The target was a DinB family protein from Marinoscillum. Its site combined several helices, short strands and exposed loops, with nonpolar patches bordered by lysines and arginines.

Target sequence: MNRKIQVHYDRLQAGKESLFRQLQPCSEDQLRWKPMGNQWSVLQVLDHLHFAESGSLNYCKKKLLAGDQMPRASLFNSVRMEVYDIILYSRIKIKAPAVVISPSNERNLEEMKSLFDQTSDDLKAFLDEYPDEFLNKGIYKHPMAGRITLPAMVKFFNAHLIHHRHQINRLLHQQA

The starting design was a minibinder of 68 residues: SKEEQKKRFEEFAQAIIESINDDGGDSDFASVLKSMLRASMEDFLADDDDLDDDELEVIMALLHAIDP

The binder's first helix lay along the target loop containing I94, K95 and P97, and its second helix covered target Y84, I87 and M144. An acidic binder loop faced target K62, K63, K141 and R147. The third helix ran past target F51, P143 and F156, and the chain ended beside target W40.

All structures and outcomes here were computed rather than measured, with changes in binding reflecting how a prediction rated each interface. Each variant carried mutations in the binder and was compared with the reference, the best design up to that point.

The first variant combined L37F and L51F, and the calculation strongly disfavored it. In the reference, binder L37 rested on target M144 and binder L51 on target Y59. Phenylalanine is nonpolar like leucine but larger and more rigid, so one or both rings may have been hard to accommodate. The variant could not be placed reliably on the target, leaving no new contacts to test that idea.

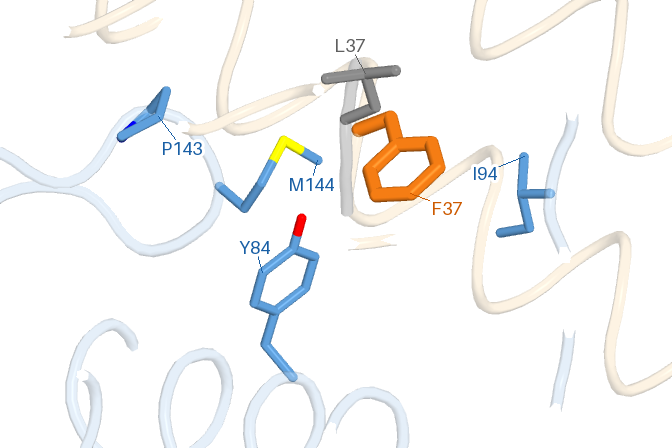
L37F is shown near target Y84, I94, P143 and M144, with the old side chain in gray, the new one in orange and target residues in blue. Each close-up shows one of several predicted models, with close polar atoms joined by dashes; only those that persist from model to model count as bonds in the text.

A15L, D50K and E55P together were predicted to destabilize the complex greatly. Binder A15 had touched target P97, while the binder's D50 backbone and E55 side chain both engaged target K62. Again the modelled arrangement was too uncertain to interpret. Plausibly, the new lysine brought positive charge to an already positive patch, while proline removed a salt bridge and may have disturbed the third helix.

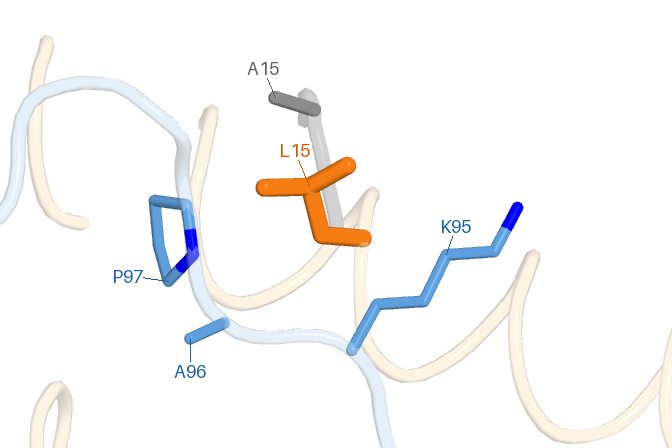
A15L is shown beside target K95, A96 and P97.

The pairing of M36I with D49Q was disfavored by the calculation. Binder M36 had reached target R80, Y84 and M144, whereas the shorter, branched isoleucine met V83 and M144. Binder D49 had hydrogen-bonded to target Y59 and formed salt bridges with K63 and R147, but neutral glutamine only grazed target K141. Either loss could account for the outcome, which came despite a new salt bridge between binder D52 and target K62.

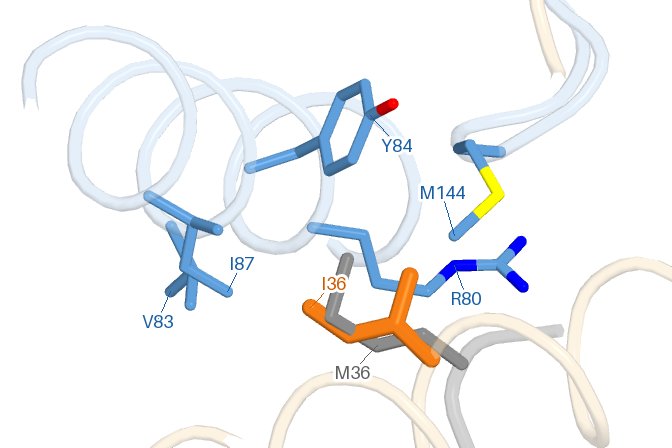
M36I is shown among target R80, V83, Y84, I87 and M144.

H64Q alone left predicted stability about the same and was not retained. The binder's histidine had lain against target W40 and V100, and glutamine instead hydrogen-bonded to the backbone of target I101. The polar gain appeared to roughly balance the lost packing.

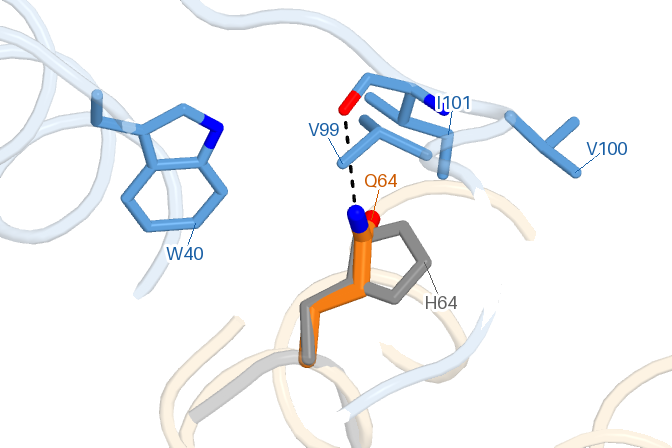
H64Q is shown with target W40, V99, V100 and I101.

The calculation disfavored A15Y. Tyrosine contacted target P97 just as alanine had, but binder S19 lost its hydrogen bond to the backbone of target K95. This suggested that the large ring nudged the first helix out of alignment with the target loop without finding a new partner.

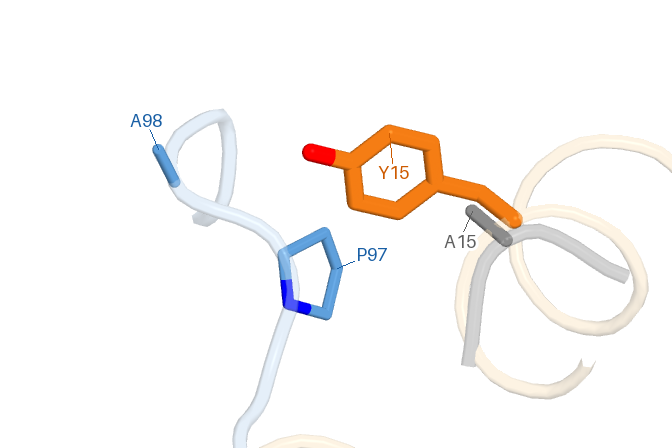
A15Y is shown next to target P97 and A98.

F44Y was predicted to destabilize the complex. Either ring lay against target K141, but elsewhere binder D49, E55 and I59 lost their packing against target Y59, K62 and K141, respectively. The mutation added only a hydroxyl, and making room for it may have shifted the neighboring interface.

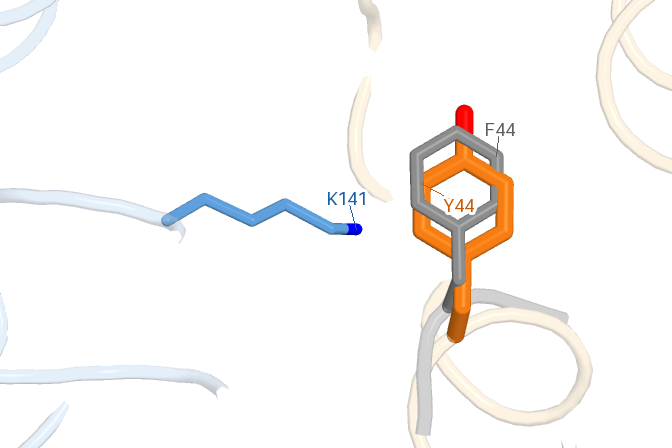
F44Y is shown alongside target K141.

A variant carrying A15M, V58L and D67P was disfavored by the calculation. Binder M15 stayed on target P97, and binder L58 added target A52 to the contacts with F51 and G55. Binder D67 had made backbone hydrogen bonds with target I94 and A96, whereas proline rested against target Q167. Proline has no backbone NH and restricts the chain's shape, making it a reasonable suspect, though its effect was not isolated.

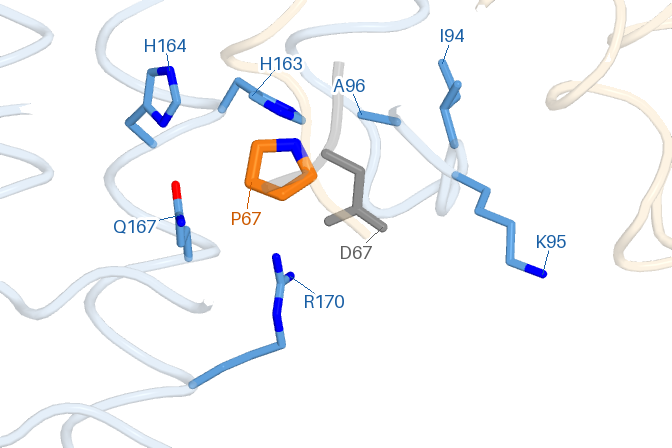
D67P is shown with target I94, K95, A96, H163 and Q167.

A65T with P68Q was favored by the calculation, and this variant became the reference. Binder A65 had offered only a backbone hydrogen bond to target H163. Threonine kept it, packed against target H160 and H163, and hydrogen-bonded to H48 and H160. At binder position 68, glutamine preserved proline's contact with target W40, reached H164, and made hydrogen bonds to Q167 and, through its backbone, R170. Polar side chains seemed to suit this histidine-rich region, although the credit could not be divided between the mutations.

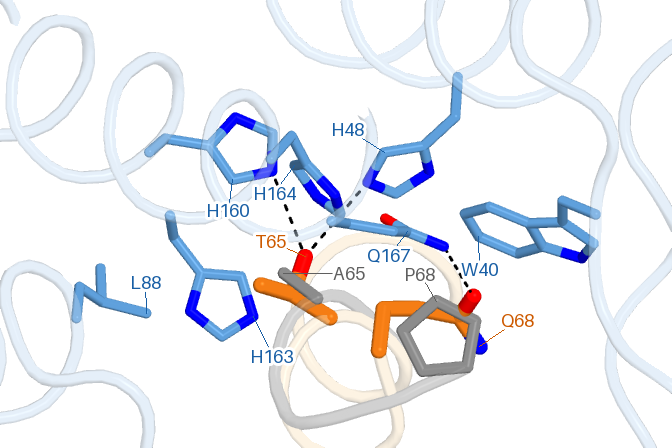
P68Q and A65T are shown among target W40, H48, H160, H163, H164 and Q167.

D67G was predicted to stabilize the complex further and joined A65T and P68Q in the reference. The binder's aspartate had hydrogen-bonded to the backbones of target I94 and A96, while glycine only brushed that loop. Elsewhere, binder D23 and S40 gained hydrogen bonds to the backbones of target K95 and M144, respectively. The local contacts did not explain the gain. Glycine's flexibility, the opposite of the proline tried earlier, may have let the rest of the binder settle more comfortably.

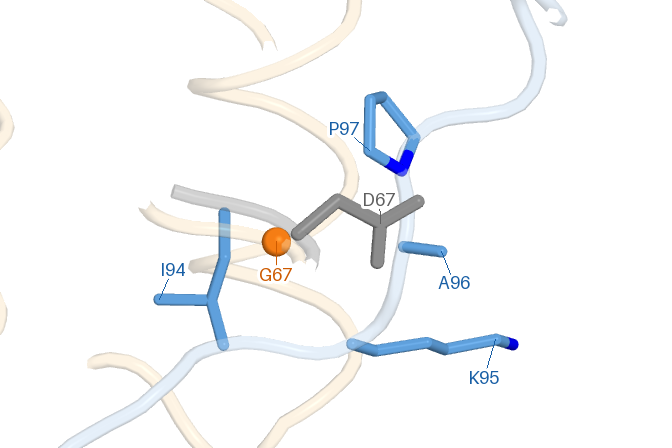
D67G is shown beside target I94, K95, A96 and P97.

F9W, E57V and L62N together were strongly disfavored by the calculation. Binder W9 remained on target P143, and binder V57 kept target F51 while adding I101. Binder L62 had sat among the nonpolar target residues A52, P143 and F156. Asparagine lost the A52 contact and hydrogen-bonded to target S56 and Y140. Burying an amide strips away its water, a cost those bonds may not have repaid, though the other mutations could also have contributed.

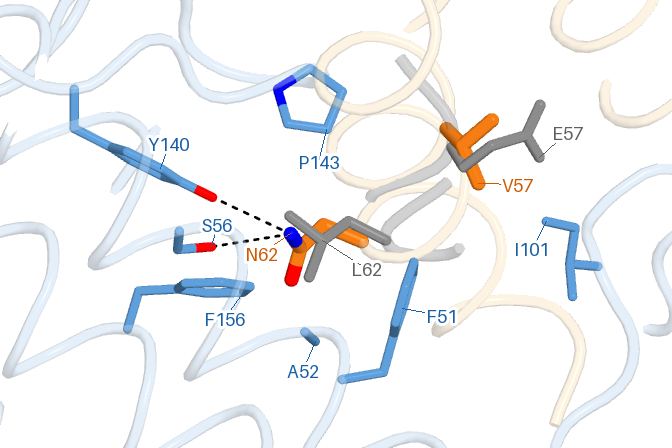
L62N and E57V are shown with target F51, A52, S56, I101, Y140, P143 and F156.

For V58F with Q68I, the prediction was a large destabilization. Binder V58 had fitted against target F51 and G55, and phenylalanine spread onto S56, Y59 and Y140 as well, possibly crowding the space between the helices. Isoleucine at binder position 68 stayed near target H163, H164 and Q167 but gave up the W40 contact and the hydrogen bonds to Q167 and R170. Binder I66 also lost its backbone pairing with target I94. Crowding, a looser chain end or both could have been responsible.

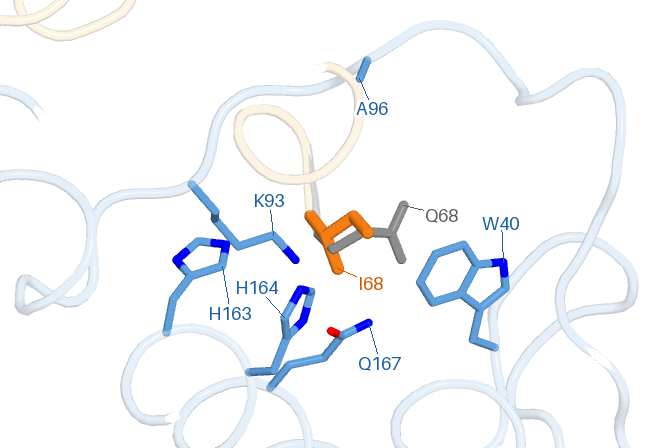
Q68I is shown near target W40, H163, H164 and Q167.

Combining F29I, D47I and I59V made little difference to the calculation, so the reference stood. Binder I29 kept target I92 and added I87, while binder V59 still met target P143. D47I removed salt bridges to target K141 and R147. Either those were dispensable, or gains such as a hydrogen bond from binder S40 to target R80 offset them.

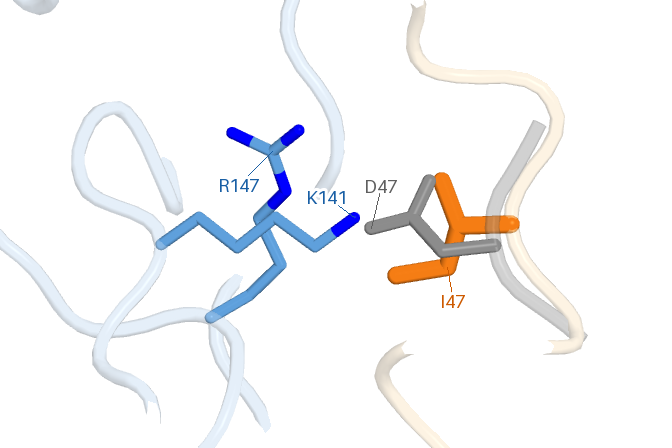
D47I is shown with target K141 and R147.

The calculation favored the variant with I16L, D52Q and H64Q, and all three passed into the reference. Binder L16 reached target I94 as well as P97, which isoleucine had already contacted. Binder position 52 only skimmed target K62 before and after. At binder position 64, glutamine traded histidine's hydrogen bond to the target V99 backbone for one to I101, and lay against W40 and I101. Because H64Q had been neutral alone, the leucine was a plausible contributor, but the reference had since changed and no single mutation could be credited.

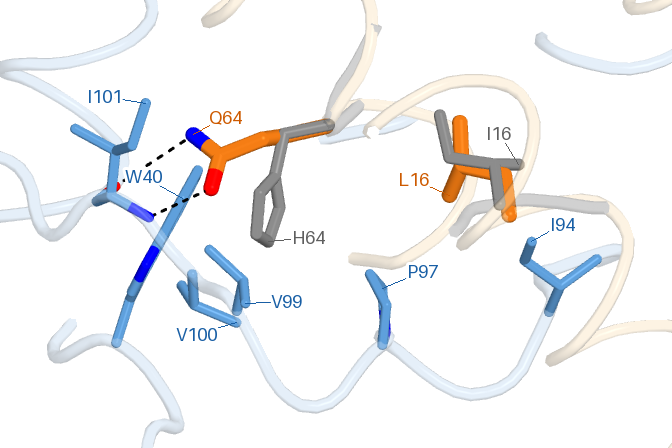
H64Q and I16L are shown with target W40, I94, P97, V99, V100 and I101.

L51D was predicted to destabilize the complex. The binder's leucine had made only glancing contact with target Y59 and K141, whereas aspartate met Y59 and K62 and formed a salt bridge with K63. However, binder F9 and F12 lost their packing against target P143 and P97. Leucine may have helped shape the binder's loop, and another negative charge among its aspartates could have distorted it. A structural role would also fit the earlier variant containing L51F.

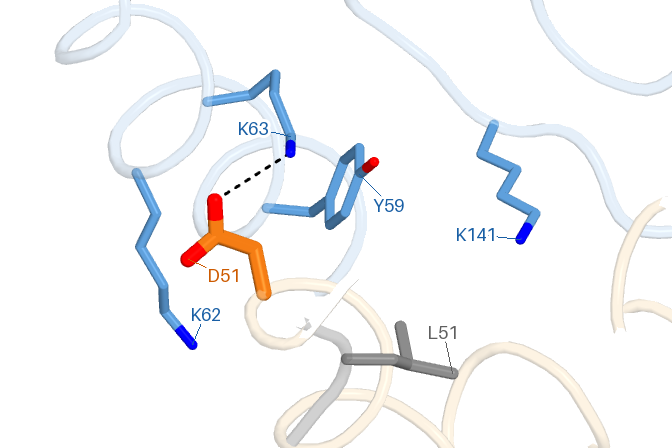
L51D is shown among target Y59, K62, K63 and K141.

With F12Y, D26F and V32I, predicted stability was essentially unchanged, and the reference was kept. Binder Y12 retained target P97 and added V100. Binder position 26 had no lasting target contact with either side chain, and position 32 stayed at the fringe of target V83 and I87. The added bulk probably sat too far toward the edge to matter.

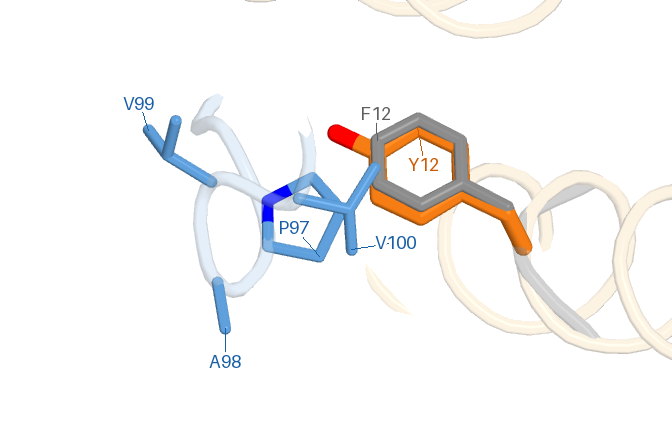
F12Y is shown beside target P97, A98, V99 and V100.

The best design overall carried I16L, D52Q, H64Q, A65T, D67G and P68Q, and the calculation favored it over the start by a wide margin.

Final sequence: SKEEQKKRFEEFAQALIESINDDGGDSDFASVLKSMLRASMEDFLADDDDLQDDELEVIMALLQTIGQ

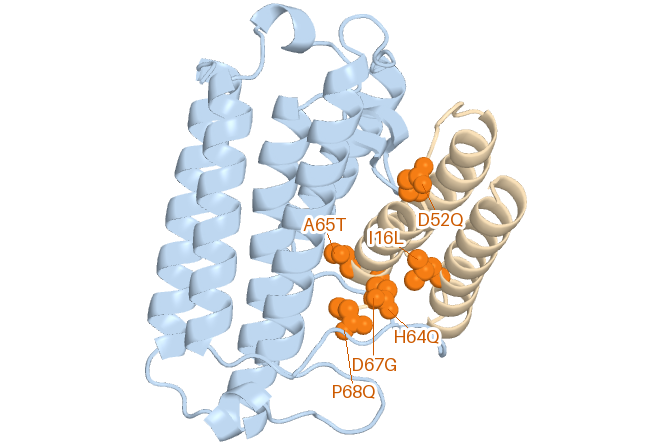
The whole final complex is shown with the target in pale blue, the binder in pale orange and the side chains that differ from the start as orange spheres.

Taken together, the predictions favored a nonpolar center of closely fitted side chains. Binder V58, A61 and L62 covered target F51, G55 and F156, while binder L33, M36 and L37 covered target Y84, I87 and M144. Binder F12, L16 and I20 lined target I94 and P97. At the rim, binder D43, D49 and E55 supplied negative charge to the target's lysines and arginines, although binder D47 was replaceable in one combination. Near the chain end, the favored designs had flexible glycine at binder position 67 and neutral hydrogen-bonding side chains around it: Q64 toward the target's I101 backbone, T65 toward its histidines and Q68 toward its Q167.

The predictions argued most directly against tyrosine at binder positions 15 and 44 and aspartate at 51, each tested alone. With less certainty about the individual cause, they also disfavored phenylalanine at 37, 51 or 58, proline at 55 or 67, loss of negative charge at 49 or 50, a polar side chain at 62 and isoleucine at 68.